# Minibinder design against a parabasalid RanBP1 domain protein

The target is a RanBP1 domain containing protein from Parabasalia; the sequence used may be just one domain of it.

Target sequence: MSISSESNEPLPEEFPPIAEVPNADTDEEELFANKAILFIFNREKNEWIDRGTGELKILKNPDTGYVRIIMRQNQTYVVRANHQIPYLGSLHVLDETNREFSWTAYDFTDTKEPENREMFAVRFSLPDIATAFKTAFEAGQAANKELMDN

Starting binder, 68 residues: QREPFFSNPKNRQYLYLFLGQLASVLEDGESSPAARARAIRRLRELLPRATTAEDRRAIERILRRFEQ

Co-folded model of the target and the binder:
């Protein structure tokens, strides 16, 4: 029983090969990609705010080796999350169905102020998809830690 | 590698991604003193490679926040 209203976008459900869709990640290695609902935590209201629904990807830069999350909203491709996977900090499981996680990151999406610290949450449609996300997230975190530690 | 890469205008978005990672390391109470020192050193190394005043100010803001 889905709560998500991700259905019926005119765009393909599967993200096409990077070369076919113009975006900033065309030469990055895709470690994970799937539809997701993104949330941002509003500390003043103490509640999660819907940030958008679309394709969330975990990408590795072939030149630097750093791993980032990017999420683009369906239809418009407006960027809703864009940040390197945090060097430290845990990916928190939010729900008993293992479909929702949260993390904190310094996000680059809408501003030129790299100190924009945001708490994100993501929801996937199936636990297996969420497990793949978690695996890729944690692998990216380890890779970024190694690069930061030299 | 990272310094030459970020000086290229095509790669400026990766500068801010990297700045965010450095800021995350510096804010995290679990970061070792060595990790913090490396993050500060990397920020200082990026200053002369900033391609715009806006980019330089972003780097300086992080340094001011976390340097003692």
């Amino acid at each position: 029983m889905s709560i998500s209203s991700e259905s019926n976008e005119p765009l393909p459900e599967e993200f096409p090969p990077i070369a076919e869709v113009p975006n900033a990640d065309t030469d990055e290695e895709e470690l994970f990609a799937n539809k997701a609902i993104l949330f941002i935590f509003n500390r003043e209201k103490n509640e999660w705010i819907d940030r958008g629904t679309g394709e969330l990807k975990i990408l590795k830069n072939p030149d630097t080796g750093y791993v980032r999350i990017i999420m683009r909203q369906n239809q418009t491709y407006v960027v809703r999350a864009n940040h390197q996977i945090p060097y430290l900090g845990s990916l928190h499981v939010l729900d008993e169905t293992n479909r929702e996680f949260s993390w904190t990151a310094y996000d680059f999406t809408d501003t030129k102020e790299p100190e924009n610290r945001e708490m994100f949450a993501v929801r996937f449609s199936l636990p297996d998809i969420a497990t793949a996300f978690k695996t890729a997230f944690e692998a990216g975190q380890a890779a970024n830690k190694e690069l930061m530690d030299n | 590698q990272r310094e030459p890469f970020f000086s290229n205008p095509k790669n400026r978005q990766y500068l801010y991604l990297f700045l965010g990672q450095l800021a995350s390391v510096l804010e995290d109470g679990e970061s070792s003193p060595a990790a913090r020192a490396r993050a500060i050193r990397r920020l200082r190394e990026l200053l002369p490679r900033a391609t715009t005043a806006e980019d330089r100010r972003a780097i300086e803001r992080i340094l001011r926040r976390f340097e003692q």

The site runs from target Y66 and the N82–L88 stretch to M148 and D149 on one side, and to Y106, F108 and the K112–R117 segment on the other. The binder lays helix 1 across it, with helix 2 near target M148 and helix 3 near target P114. All structures and binding effects here are computed, not measured.

Each mutant is built on the current lead, the best design so far, and compared with it. Changes are always in the binder.

## 1. F18Y

With F18Y, predicted binding improves, and the mutant becomes the current lead. Both rings pack against target Y66 from helix 1. The added hydroxyl finds no evident hydrogen bond, so the contacts leave the gain unexplained.

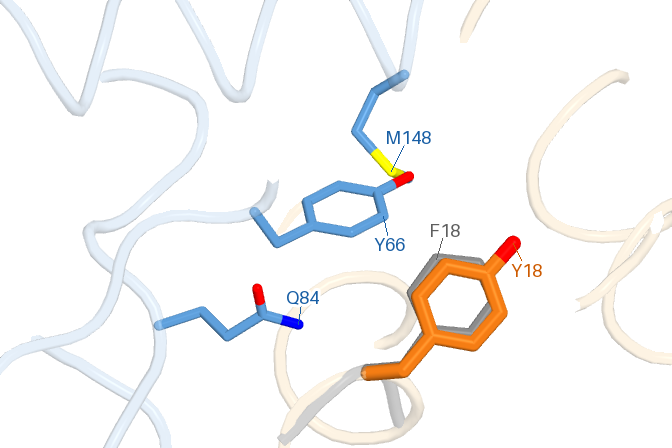
F18Y, with the old side chain in gray, the new one in orange, and target Y66, Q84 and M148 in blue. The close-ups each come from a single predicted structure, whose polar contacts are dashed; only those that persist from model to model count as bonds in the text.

## 2. F5Y

The F5Y change boosts predicted affinity and is kept. In the binder's opening loop, F5 only grazes target T64, whereas tyrosine rests against it, perhaps suiting this polar edge better. Binder Y14 also gains target N61, while binder R38 loses a hydrogen bond to the target D149 backbone.

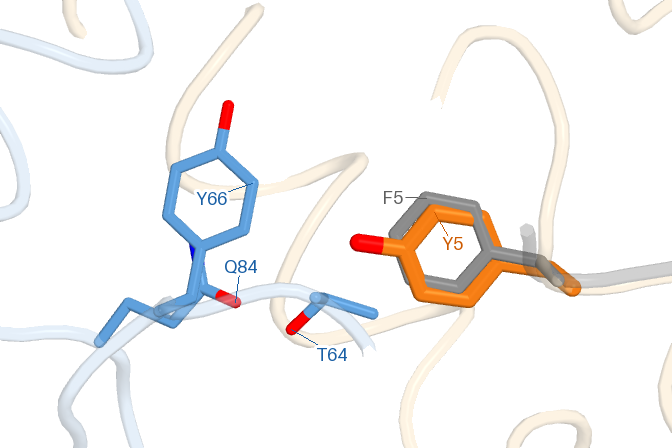
F5Y with target T64, Y66 and Q84.

## 3. E27D

E27D is computed to be favorable and joins the lead. Both acids, on helix 1, pack on and hydrogen-bond to target Y106, but aspartate recovers a salt bridge to target R117 seen in the starting design. The shorter chain may hold its charge in a better spot. Binder Y16 and E54 also engage target K112.

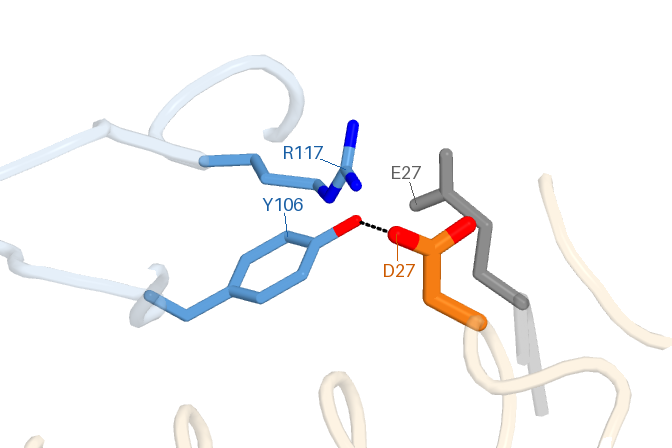
E27D with target Y106 and R117.

## 4. E30K

Predicted binding by the E30K mutant resembles that of the current lead, which stays. Either side chain merely brushes target L88 from this loop, which may be why reversing the charge matters little.

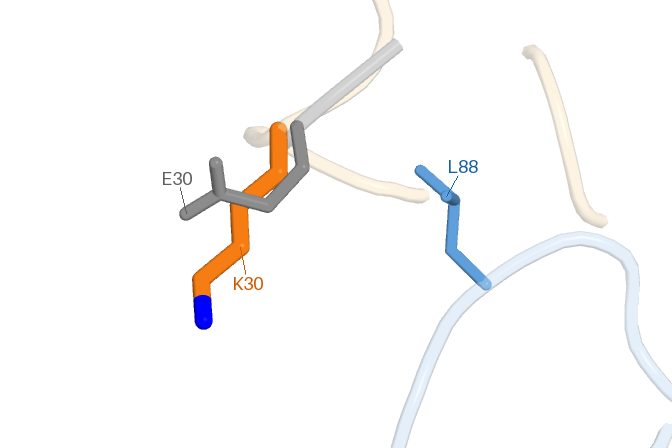
E30K with target L88.

## 5. Y18I

Under Y18I, the modeled interface becomes much weaker. Isoleucine still touches target Y66, but binder Q21 and R38 lose hydrogen bonds to target Q84 and the M148 backbone, and binder D28 leaves target L88. New bonds from binder Y5 to target N61 and D63 do not compensate. A flat ring probably seats helix 1 better than a branched chain.

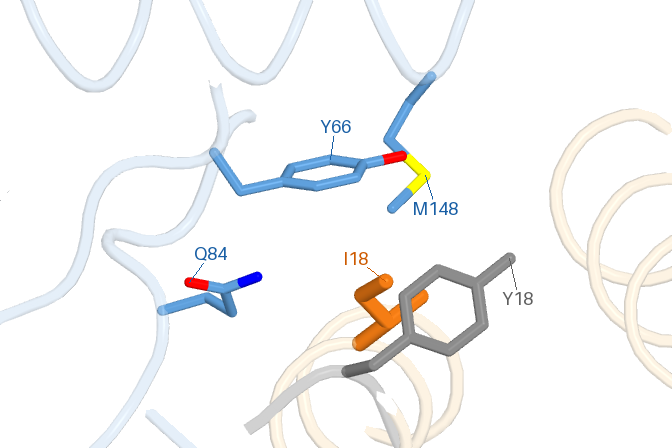
Y18I with target Y66, Q84 and M148.

## 6. G20V/R38T

When G20V/R38T is modeled, the complex is strongly destabilized and the binder shifts. Valine presses on target Y106 and F108, which glycine hardly touched. On helix 2, threonine gives up arginine's salt bridge to target D149 and its backbone hydrogen bonds. Binder D27 also loses target R117. Crowding, lost charge pairing or both could be responsible.

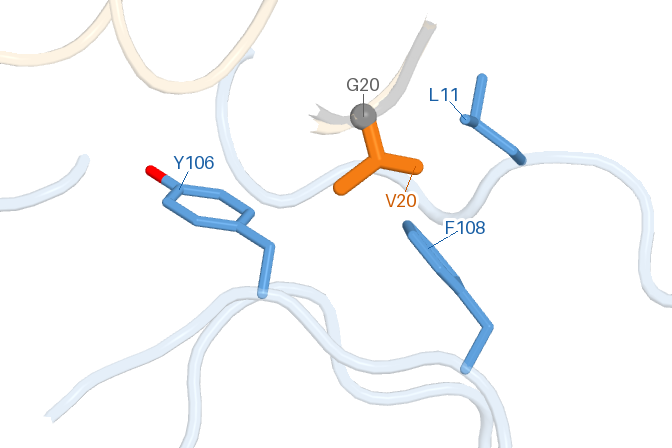
G20V with target L11, Y106 and F108, the old binder laid onto the new pose.

## 7. Y5F/R42K

With Y5F/R42K, predicted binding suffers. Binder residue 5 moves from target T64 to Y66. On helix 2, lysine keeps arginine's packing on target M148 but hydrogen-bonds to the backbone of target N150 instead of M148. Undoing the earlier F5Y gain is a plausible cause, though this pair alone cannot show it.

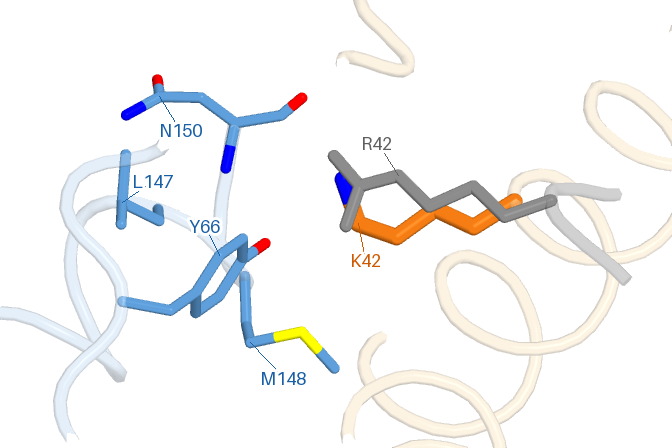
R42K with target Y66, L147, M148 and N150.

## 8. E54Q

The E54Q change compromises predicted affinity. Glutamate on helix 3 forms a salt bridge with target K112, while neutral glutamine holds no lasting contact, and binder Y16 loses that lysine too. The charge appears useful in this lead.

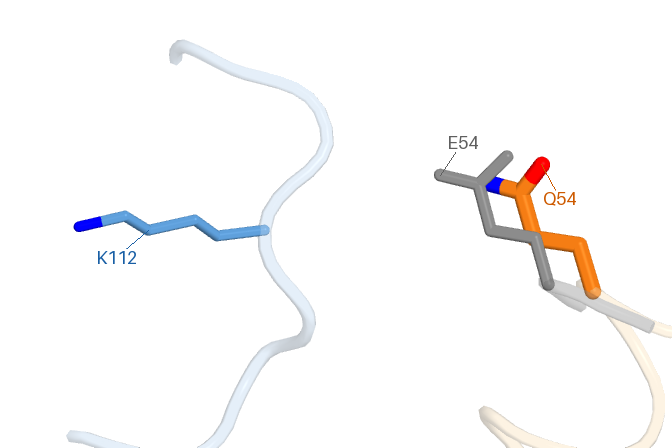
E54Q with target K112.

## 9. R42K

R42K alone has essentially no predicted effect and is not kept. Lysine again packs on target M148 and moves the backbone hydrogen bond to target N150. Either long, basic side chain seems to serve, which points to Y5F as the liability in mutant 7.

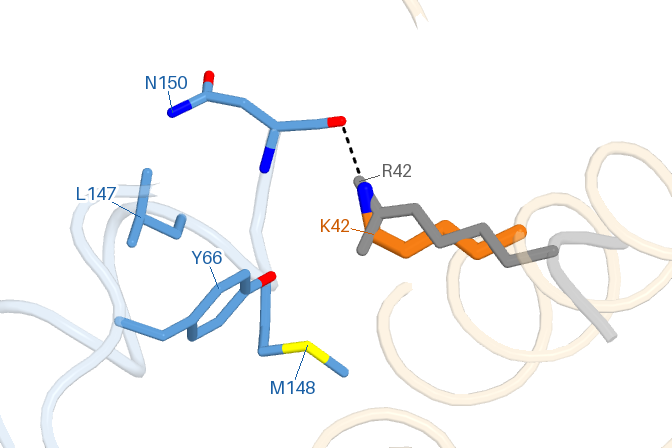
R42K with target Y66, L147, M148 and N150.

## 10. Y18W/R42Q

Predicted binding by the Y18W/R42Q mutant trails that of the current lead by a wide margin. Tryptophan reaches target M148 as well as Y66, but glutamine drops arginine's hold on M148, and binder Q21 loses its hydrogen bond to target Q84. The larger ring may displace its neighbors, although the two effects cannot be separated.

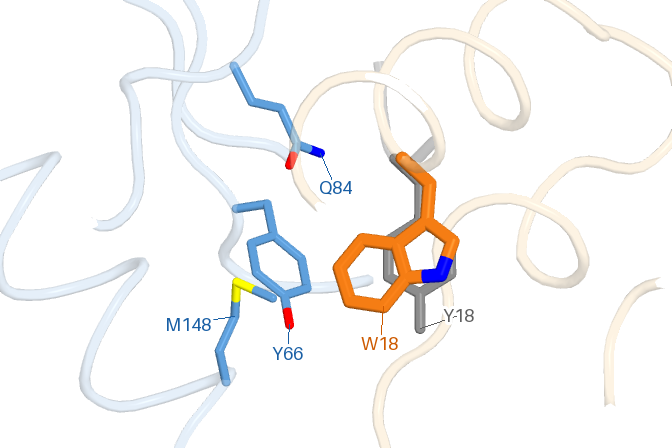
Y18W with target Y66, Q84 and M148.

## 11. Y18I/L22I

Under Y18I/L22I, the modeled interface becomes weaker. Residue 18 still meets target Y66, and residue 22, a helical turn away, still meets target M148. Binder Q21 and R38 lose the same hydrogen bonds as with Y18I alone, so the missing ring is the likely cause.

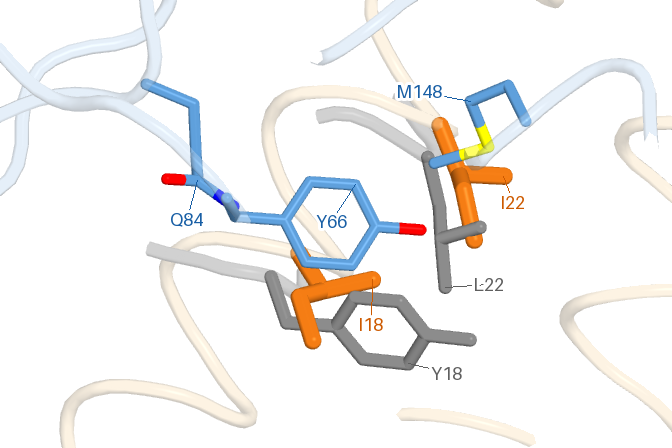
Y18I/L22I with target Y66, Q84 and M148.

## 12. D28E

When D28E is modeled, the complex is about as stable as before, so the lead stands. Both acids pack on target L88 from the loop after helix 1, and the extra length finds no charged partner.

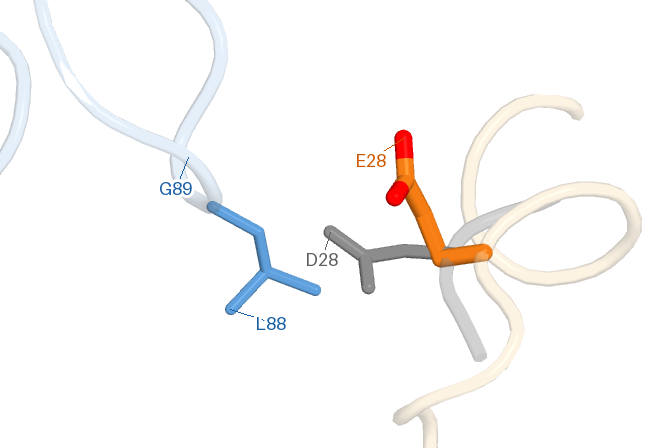
D28E with target L88 and G89.

## 13. L19I

With L19I, predicted binding suffers badly. Leucine only skims target F108, while isoleucine packs on target P114, so the contacts do not explain the drop. Branching close to the backbone may disturb helix 1 or its fit within the binder.

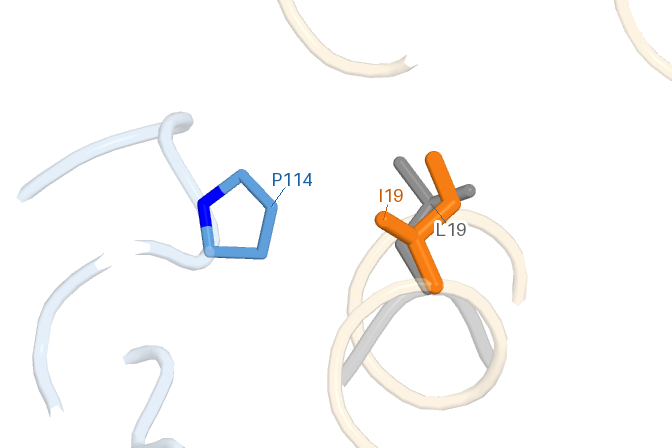
L19I with target P114.

## 14. Q21K

The Q21K change severely compromises predicted affinity, and the mutant cannot be placed reliably on the target. Glutamine, in mid helix 1, packs on target Q84 and M148 and hydrogen-bonds to Q84 and the I85 backbone. A positive charge is probably costly to bury here.

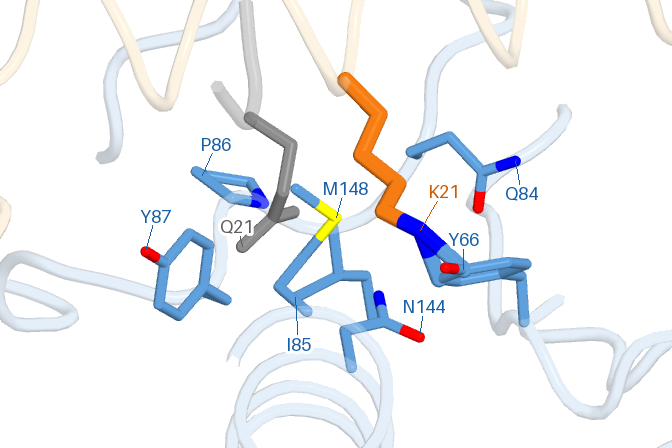
Q21K with target Y66, Q84, I85, P86, Y87, N144 and M148.

## 15. R65M

R65M is computed to be roughly neutral and is not adopted. Arginine on helix 3 scarcely reaches target E115, so there is no steady salt bridge to lose, and methionine's packing on that residue seems to add little.

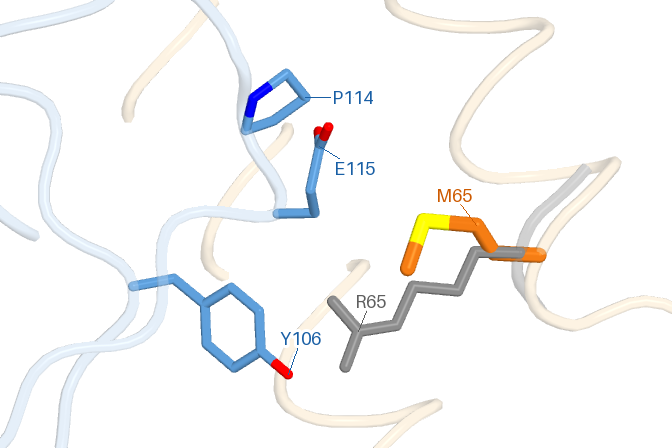
R65M with target Y106, P114 and E115.

## 16. R42Q/R61D

Predicted binding by the R42Q/R61D mutant trails that of the current lead. Glutamine again loses target M148. On helix 3, arginine hovers near target K112, E113 and P114, whereas aspartate packs on P114 and brings negative charge toward target E113 and E115. Either change could account for the loss.

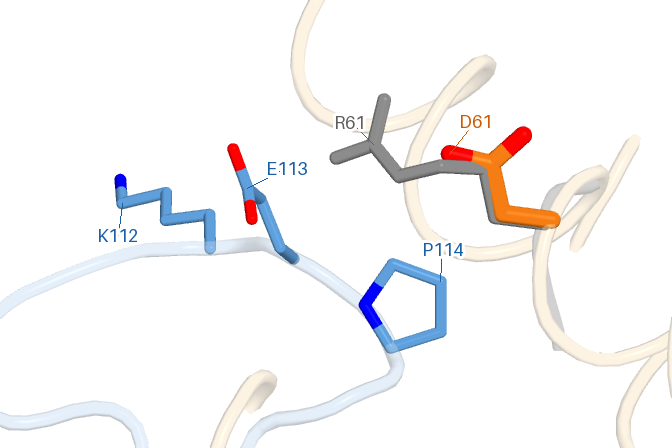
R61D with target K112, E113 and P114.

## 17. Q21M/L22F

Under Q21M/L22F, the modeled interface becomes much weaker. Methionine trades glutamine's hydrogen bonds for wider packing that adds target Y66, Y87 and N144. Phenylalanine keeps leucine's contact with target M148, but binder R42 loses that residue. The bulkier pair may crowd M148, though neither change is tested alone.

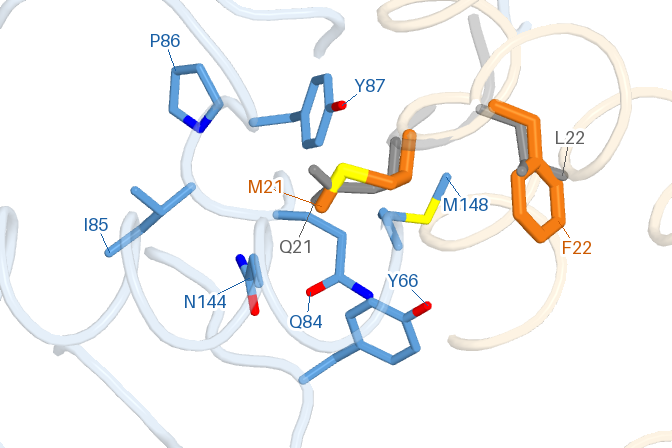
Q21M/L22F with target Y66, Q84, I85, P86, Y87, N144 and M148.

## 18. Y14D/Q21L

When Y14D/Q21L is modeled, the complex is stabilized, and the mutant becomes the current lead. Early in helix 1, aspartate gives up tyrosine's packing on target E28 and N61. Leucine forgoes glutamine's hydrogen bonds and nestles among target Y66, Q84, P86, Y87, N144 and M148. Binder Q13 and S24 gain hydrogen bonds to target N82 and the Y87 backbone, while binder Y16 and E54 release target K112. Leucine plausibly suits this largely nonpolar pocket, but the credit belongs to the pair.

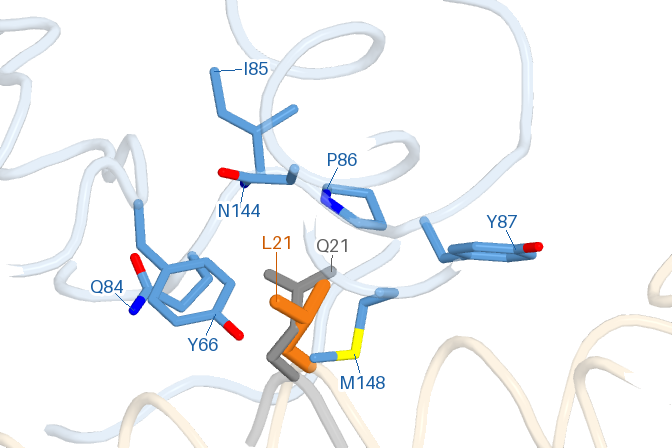
Q21L with target Y66, Q84, I85, P86, Y87, N144 and M148.

## What the target wants

The best design carries F5Y/Y14D/F18Y/Q21L/E27D. It is predicted to bind far better than the start, with a confidently modeled interface.

Final sequence: QREPYFSNPKNRQDLYLYLGLLASVLDDGESSPAARARAIRRLRELLPRATTAEDRRAIERILRRFEQ

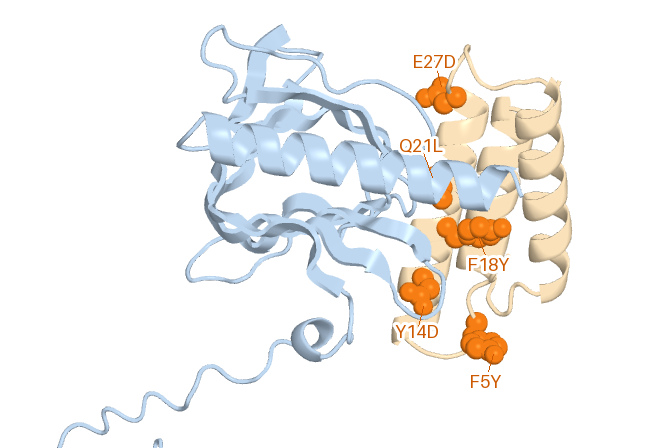
The final complex, with the target in pale blue, the binder in pale orange and the changed side chains as orange spheres.

The predictions favor an interface carried by helix 1. Binder Y18 and L22 lie against the target Y66–M148 patch, with L21, tested only alongside D14, in the adjoining pocket. Binder L17 covers target N82–Q84, and binder Y16 covers target F108 and P114. Tyrosine is preferred at binder position 5, although it makes no steady contact in the final model.

Around this core, the models favor complementary charges: binder D27 by target Y106 and R117, binder R38 by target D149, and binder R61 by target E113 and E115. Arginine or lysine suits binder position 42, at the target M148–N150 backbone. Glutamate is preferred over glutamine at 54, though the final model lacks its salt bridge. Binder positions 28, 30 and 65 tolerate the changes tried.

The predictions argue against isoleucine at binder positions 18 and 19 and lysine at 21. G20V/R38T, Y18W/R42Q, R42Q/R61D and Q21M/L22F are disfavored as pairs, with the individual blame unresolved.